Nanobody variants against a Parcubacteria nucleotidyl transferase domain protein

The target was a polymerase nucleotidyl transferase domain-containing protein from the Parcubacteria group.

Target sequence: MSEKEKTSQIIKETLIKNGADFVALFGSFARGNEKAGSDVDILVNFKKPISLFDHAGIEIDLENKTGRKVDLVTEKSLSKYMRPFIMNELVTLYEGR

Starting nanobody binder, numbered sequentially along the chain: QWQLVESGGGLVQAGGSLRLSCTASGFPVSSRPMAWYRQTAGNEREWVAFISTSGSTDYAKSVKGRFTISRDNAKNTVYLQMNSLKPEDTAVYYCSTPSKYDGGRPTEAYWGQGTPVTVSS

Here is the predicted structure of the unmutated complex.
């Protein structure tokens, strides 16, 4: 299993356990041009709202497990003007909705 | 200095067609994703069409099948071909591209001045 596949599996499993019903990559990981040290940009939706504290905790957990800086972005937090630029370049890891 | 200039808007009867142009300065249109938005008075801008750097396209439900986004790299221009126009398509049309990123997340966009389209019944 490639490093990207291992990272993707960790992300998917962690977020599903934390109540996500949608998980996708965007940014360099979605485009396939990530480098060593590239951040992992993740778009997620949670079935139930989560606190800012829980959100930060999940980011830290993902960073510890993947060894990469993580930008965990919820669908609800997306700017409406930036949404098309993110949503149209996603690589979906999990769709449970 | 980056600049986006929309043109080609005007008055057209329902059922008609119109082609909008968005000409870029300061960057190649092929190097960035590009999108069209539209805005009616008193409302927020709504997304209409998207084209990726690789040429993949997507459209809002309300225009899918009627509008086509395309790119001419030699002219540094993005087009919106609008067919089967309806009065509901009346708006000021803007092109846009991300101008600022936080990592891989776009956070700001460039906008043109817009080109008005009026579709009469």
């Amino acid at each position: 299993m490639s490093e990207k596949e291992k990272t993707s599996q960790i992300i998917k499993e962690t977020l599903i356990k934390n109540g996500a019903d949608f998980v996708a990559l965007f940014g360099s990981f979605a485009r396939g041009n990530e480098k060593a040290g590239s951040d992992v940009d993740i778009l997620v939706n949670f079935k139930k709202p989560i606190s800012l504290f829980d959100h930060a905790g999940i980011e830290i957990d993902l960073e510890n497990k993947t060894g990469r800086k993580v930008d965990l972005v919820t669908e609800k937090s997306l700017s409406k003007y930036m949404r098309p630029f993110i949503m149209n370049e996603l690589v979906t890891l999990y769709e449970g909705r | 200095q980056w600049q986006l200039v929309e043109s080609g808007g005007g008055l057209v009867q329902a059922g008609g067609s119109l082609r909008l142009s968005c000409t870029a300065s300061g960057f190649p249109v092929s190097s960035r994703p590009m999108a069209w938005y539209r805005q009616t008075a008193g409302n927020e801008r709504e997304w209409v069409a998207f084209i990726s750097t690789s040429g993949s396209t997507d459209y809002a439900k309300s225009v899918k099948g009627r509008f086509t986004i395309s790119r001419d790299n030699a002219k540094n221009t993005v087009y919106l071909q609008m067919n089967s126009l309806k009065p509901e398509d009346t708006a000021v049309y803007y092109c846009s591209t991300p101008s600022k990123y936080d990592g891989g997340r776009p956070t700001e966009a460039y906008w043109g001045q817009g080109t008005p389209v009026t579709v009469s019944s």

All structures and binding outcomes described here were computed predictions, and none was measured.

1. The binder received three mutations: phenylalanine 50 to glycine in CDR2, and proline 98 to leucine and proline 106 to alanine in CDR3. Phe50 had rested against target Phe85, Asn88 and Glu89, Pro98 against target Phe85, and Pro106 against target Met82 and Ile86. The complex was predicted to be far looser than with the parent sequence, here the starting binder. No reliable pose emerged. Lost nonpolar contact was a plausible cause, although no single mutation could be blamed.

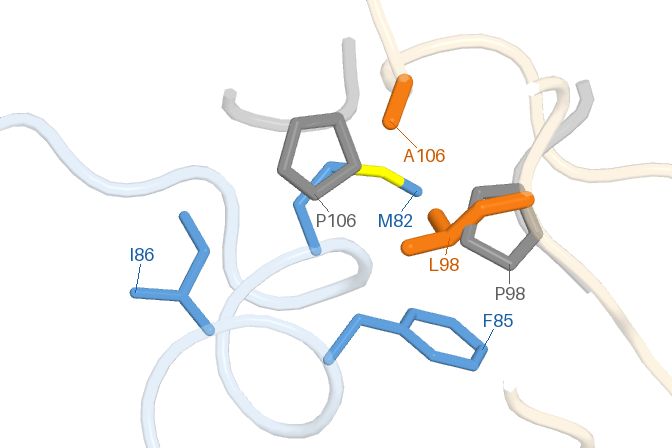
Proline 106 to alanine and proline 98 to leucine, overlaid on the parent pose, with old side chains gray, new ones orange, and target Met82, Phe85 and Ile86 blue. Throughout, dashed lines are the polar contacts of just the one model drawn; the text goes by what most predictions agree on, which may be fewer bonds.

2. In CDR3, serine 96 was changed to tryptophan and proline 106 to leucine. Ser96 had only grazed target Phe85, while Pro106 had lain against target Met82 and Ile86. Modeling suggested that the pair greatly loosened binding relative to the parent sequence. The binder could not be placed with confidence, perhaps because one or both larger side chains did not fit.

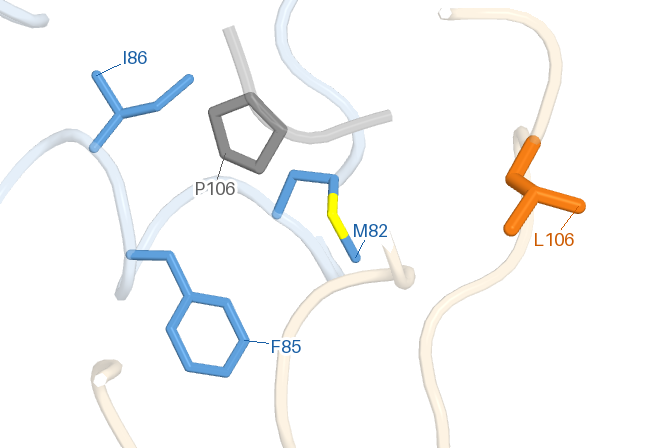
Proline 106 to leucine, overlaid on the parent pose beside target Met82, Phe85 and Ile86.

3. The sole mutation was glutamate 108 to methionine, at a CDR3 position in marginal contact with target Met82. Here the change lowered predicted binding. No dependable pose was found, and the glutamate's faint contact did not explain the loss.

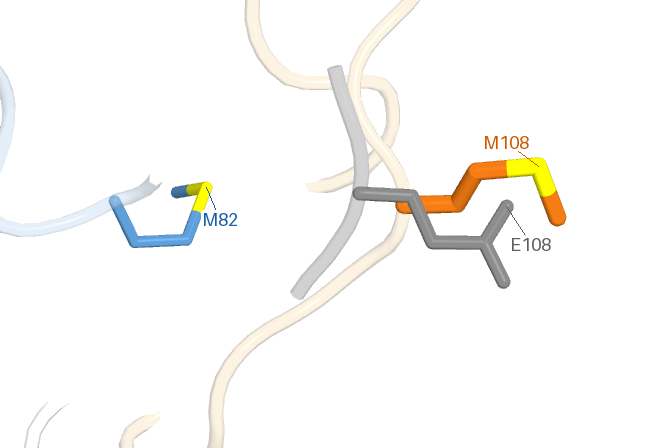
Glutamate 108 to methionine, beside target Met82.

4. This design combined proline 98 to tyrosine, glycine 104 to tyrosine and proline 106 to methionine. The prolines had covered target Met82, Phe85 and Ile86 between them, and the Gly104 backbone had hydrogen-bonded to target Asp41. In this variant, the binder's modeled hold was far weaker than that of the parent sequence. Its placement was uncertain. Proline and glycine have unusual backbone preferences, so replacing all three may have reshaped CDR3.

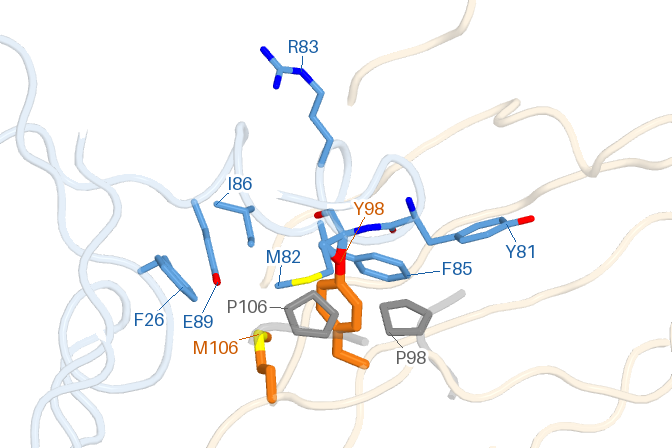
Proline 98 to tyrosine and proline 106 to methionine, among target residues including Tyr81, Met82, Phe85 and Ile86.

5. Alanine 35 to methionine in CDR1 was paired with glycine 104 to lysine. Ala35 had sat against target Phe85, and Gly104 had made the backbone bond to target Asp41. Set against the parent sequence, the variant was predicted to be a much weaker binder. It had no well-defined pose. Crowding at position 35 or strain at position 104 could have been responsible.

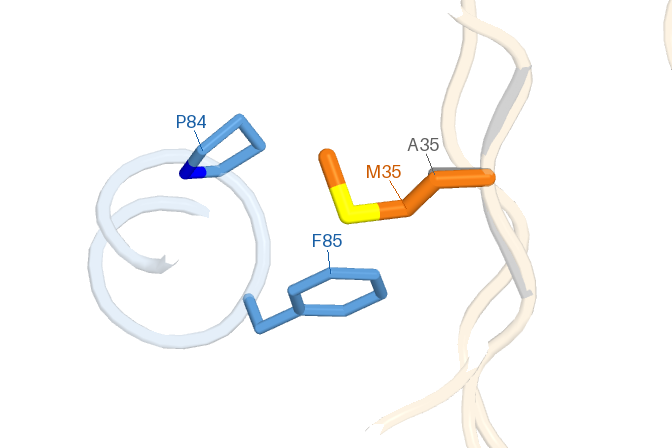
Alanine 35 to methionine, overlaid on the parent pose beside target Pro84 and Phe85.

6. The mutations were proline 33 to tryptophan in CDR1, with proline 98 to methionine and arginine 105 to tryptophan in CDR3. Both prolines had touched target Phe85, while Arg105 had lain along target Phe26 and Val73 and formed a salt bridge with target Asp71. Checked in silico, the design looked like a large downgrade from the parent sequence. No new contacts could be trusted. Tryptophan cannot preserve a salt bridge, which offered one possible explanation.

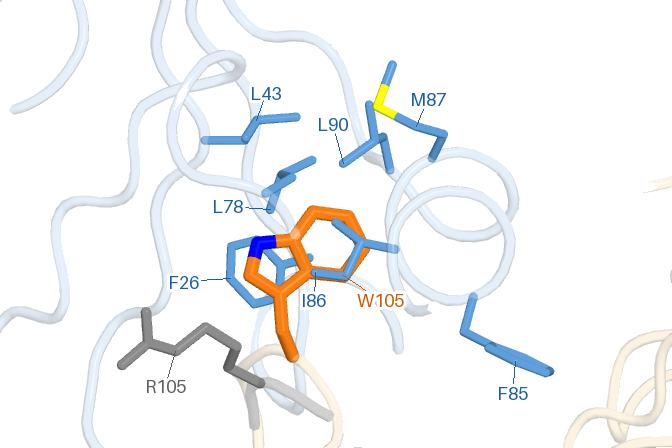
Arginine 105 to tryptophan, overlaid on the parent pose among target residues including Phe26, Leu43, Leu78 and Ile86.

7. This design carried phenylalanine 50 to methionine, serine 52 to threonine and proline 98 to leucine. Phe50 had contacted target Phe85, Asn88 and Glu89, Ser52 had brushed target Glu89, and Pro98 had met target Phe85. The complex was expected to be far looser than with the parent sequence. No convincing pose formed, possibly because two contacts around target Phe85 were altered together.

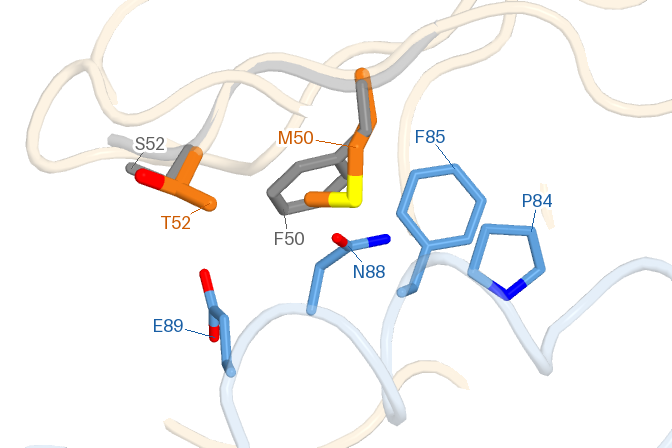
Phenylalanine 50 to methionine and serine 52 to threonine, overlaid on the parent pose beside target Pro84, Phe85, Asn88 and Glu89.

8. Two CDR3 neighbors were mutated, arginine 105 to phenylalanine and proline 106 to aspartate. The arginine had engaged target Phe26, Asp71 and Val73, and the proline target Met82 and Ile86. The model suggested much looser binding than with the parent sequence. The pose was unresolved. Removing the charge partner of target Asp71 and putting a carboxylate by nonpolar side chains may both have been costly.

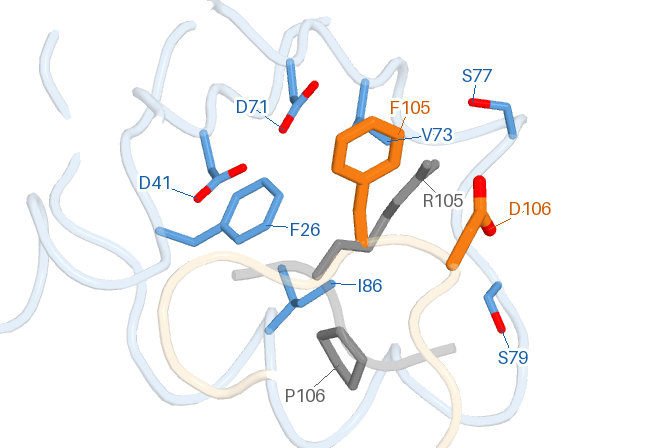
Arginine 105 to phenylalanine and proline 106 to aspartate, with target residues including Phe26, Asp71, Val73 and Ile86.

9. The single mutation was proline 33 to tyrosine, where the proline had leaned on target Phe85. Here the change raised predicted binding, and the design became the parent sequence. Tyr33 kept that contact and also packed against and hydrogen-bonded to target Glu89. Its longer reach and hydroxyl probably outweighed a contact lost elsewhere, between binder Arg45 and target Tyr81.

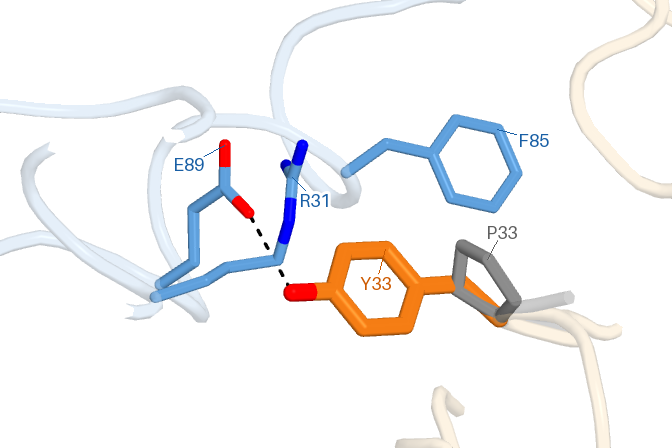
Proline 33 to tyrosine, with target Arg31, Phe85 and Glu89.

10. Arginine 105 to tyrosine was combined with glutamate 108 to isoleucine. Arg105 had paired with target Asp71 and touched target Phe26 and Val73, whereas Glu108 had scarcely reached target Met82. The variant's computed hold was far weaker than that of the parent sequence. No reliable pose remained. The missing salt bridge was again a suspect, though design 3 had shown that position 108 could matter alone.

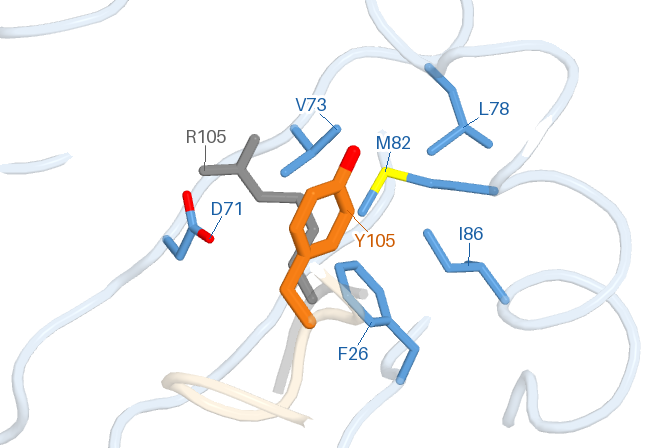
Arginine 105 to tyrosine, with target residues including Phe26, Asp71 and Val73.

11. The mutations were serine 96 to methionine, aspartate 102 to arginine and glutamate 108 to leucine. These CDR3 residues had only skimmed target Phe85, Asp71 and Met82, respectively. Against the parent sequence, the variant was a much weaker binder in prediction. Its position was uncertain, and such light contacts did not account for the result, although it shared the loss of Glu108 with designs 3 and 10.

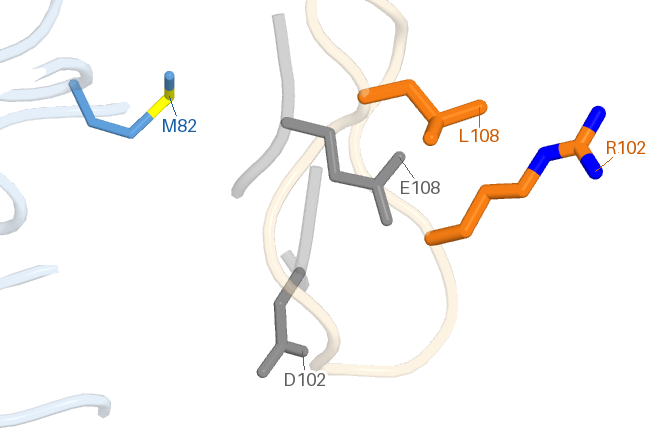
Aspartate 102 to arginine and glutamate 108 to leucine, overlaid on the parent pose near target Met82.

12. Proline 106 to alanine was made alone, replacing the ring that had rested on target Met82 and Ile86. In silico, it looked like a large step down from the parent sequence. The binder had no clear placement. The ring probably supplied both a close nonpolar fit and a restraint on the loop, consistent with the results of designs carrying leucine, methionine or aspartate there.

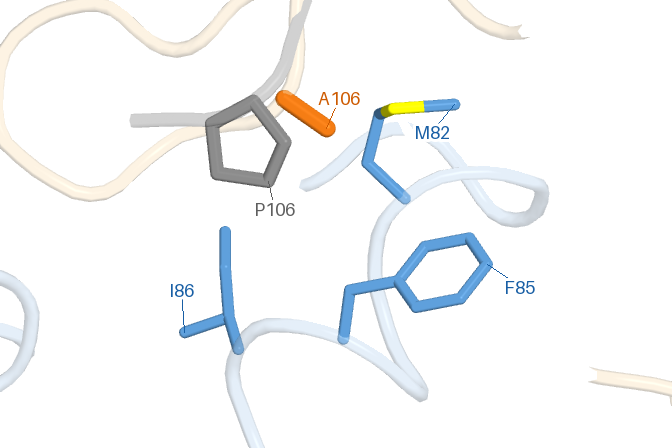
Proline 106 to alanine, overlaid on the parent pose beside target Met82, Phe85 and Ile86.

13. Tyrosine 33 to alanine was paired with alanine 109 to leucine in CDR3. Tyr33 had contacted target Phe85 and hydrogen-bonded to target Glu89, while Ala109 had just reached target Met82. The complex was predicted to be tighter than with the parent sequence, which this design replaced. Ala33 touched only target Phe85, but Leu109 settled against target Tyr81, Met82 and Phe85. Binder Tyr37 also gained contact with target Phe85, and binder Phe50 with target Pro84. The added nonpolar packing plausibly more than repaid the lost hydrogen bond, although neither mutation was tested alone.

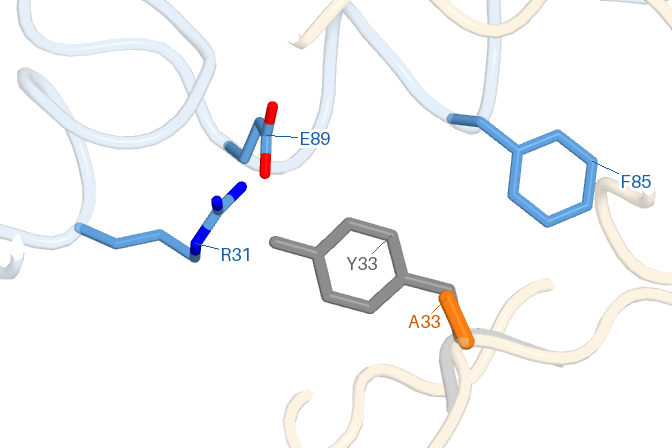
Tyrosine 33 to alanine, with target Arg31, Phe85 and Glu89.

14. This design carried aspartate 58 to serine in CDR2, with threonine 97 to valine and leucine 109 to aspartate in CDR3. Asp58 had hydrogen-bonded to target Asn88, Thr97 had grazed target Phe85, and Leu109 had covered target Tyr81, Met82 and Phe85. Modeling suggested that the set greatly loosened binding versus the parent sequence. No trustworthy pose resulted. A charge facing that nonpolar patch was a likely cause, and disturbing the hydrogen bond may have contributed.

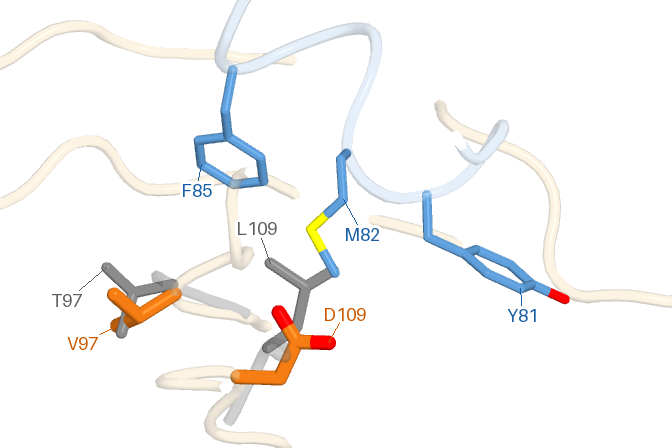
Leucine 109 to aspartate and threonine 97 to valine, overlaid on the parent pose beside target Tyr81, Met82 and Phe85.

15. Phenylalanine 50 to methionine accompanied proline 98 to isoleucine. Phe50 had lain against target Pro84, Phe85 and Asn88, and Pro98 against target Phe85. Here the pair lowered predicted binding relative to the parent sequence. Both new residues kept the same partners, but binder Asp58 no longer packed against target Asn88. The two rings may have fitted this surface better than their more flexible replacements.

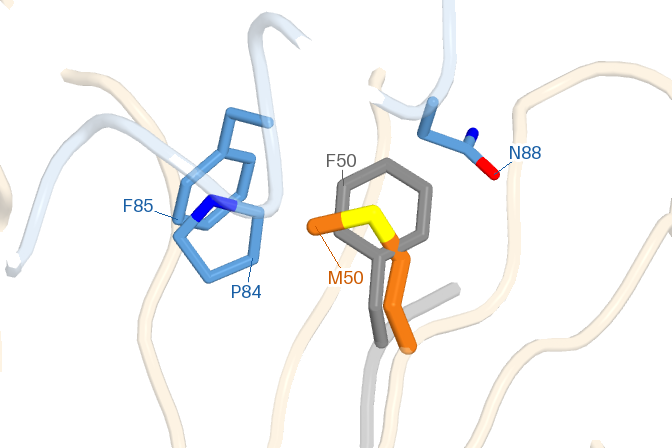
Phenylalanine 50 to methionine, with target Pro84, Phe85 and Asn88.

16. The only mutation was threonine 107 to tyrosine, at a CDR3 position that had brushed target Met82. The binder's predicted hold was essentially unchanged, and the parent sequence was kept. Tyr107 made the same glancing contact, suggesting that its extra bulk lay mostly outside the interface.

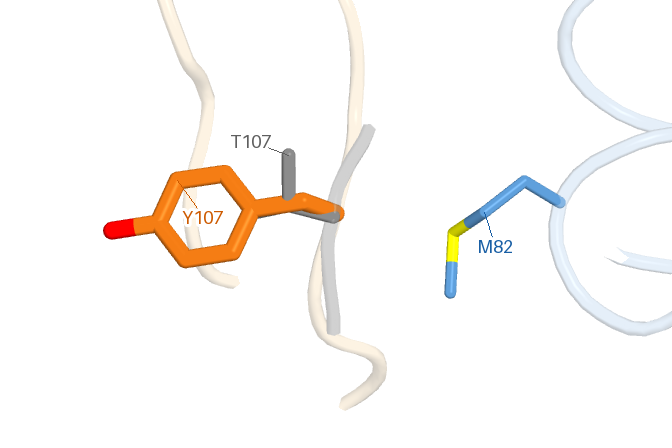
Threonine 107 to tyrosine, beside target Met82.

17. The mutations were proline 28 to threonine and alanine 33 to tyrosine in CDR1, with aspartate 102 to arginine in CDR3. Pro28 had made no lasting target contact, Ala33 had touched target Phe85, and Asp102 had skimmed target Asp41 and Asp71. Set against the parent sequence, the variant was predicted to be a stronger binder and was carried forward. Tyr33 kept its contact with target Phe85 and regained the packing and hydrogen bond with target Glu89, while Thr28 and Arg102 added no contacts. Design 9 made the tyrosine a plausible contributor, but its share was not isolated, and a positive charge near two target aspartates might also have helped.

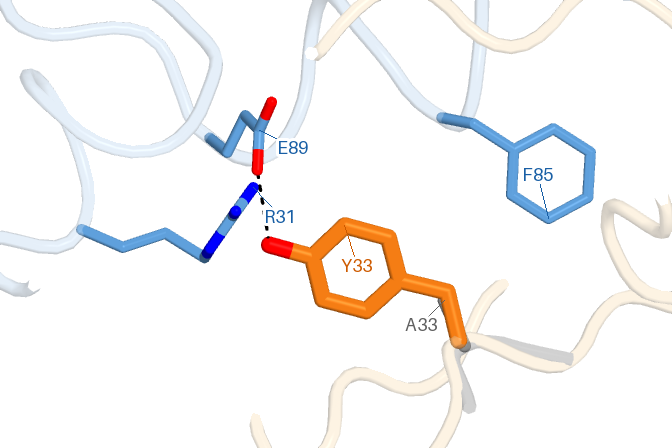
Alanine 33 to tyrosine, with target Arg31, Phe85 and Glu89.

Design 17 was the best of the series, with a confidently modeled interface and far better predicted binding than the start. It differed from the starting binder by proline 28 to threonine, proline 33 to tyrosine, aspartate 102 to arginine and alanine 109 to leucine.

Final sequence: QWQLVESGGGLVQAGGSLRLSCTASGFTVSSRYMAWYRQTAGNEREWVAFISTSGSTDYAKSVKGRFTISRDNAKNTVYLQMNSLKPEDTAVYYCSTPSKYRGGRPTELYWGQGTPVTVSS

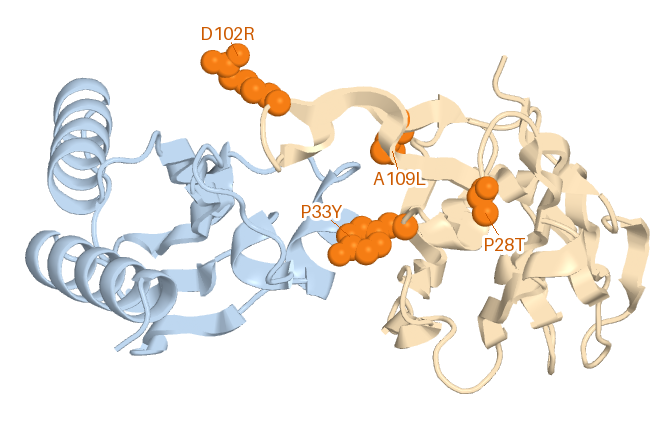
The whole final complex, with the target pale blue, the binder pale orange, and side chains that differ from the start as orange spheres.

The predictions favored a binder that enclosed the target's largely helical stretch from Tyr81 to Glu89, above all Phe85, in closely fitted nonpolar side chains. The preferred set was a small residue at binder position 35, phenylalanine at 50, prolines at 98 and 106, leucine at 109, and a tyrosine at 33 able to hydrogen-bond to target Glu89. Single mutations supported Tyr33 and Pro106 directly, whereas the other preferences were inferred from combined changes.

Around this core, the favored designs kept polar links from binder Arg105 to target Asp71, from the binder Gly104 backbone to target Asp41, and from binder Asp58 to target Asn88. The framework, which was never varied, also took part: Tyr37 and Trp111 met target Tyr81, Trp47 met target Pro84, and Glu44 formed a salt bridge with target Lys80.

The predictions argued against replacing binder Pro106 or putting a nonpolar residue in place of Glu108, despite the latter's slight contact. With less certainty, they disfavored bulk at binder positions 35, 96, 98 and 104, an aromatic residue in place of Arg105, and a negative charge at 106 or 109, where the binder faced the target's nonpolar surface.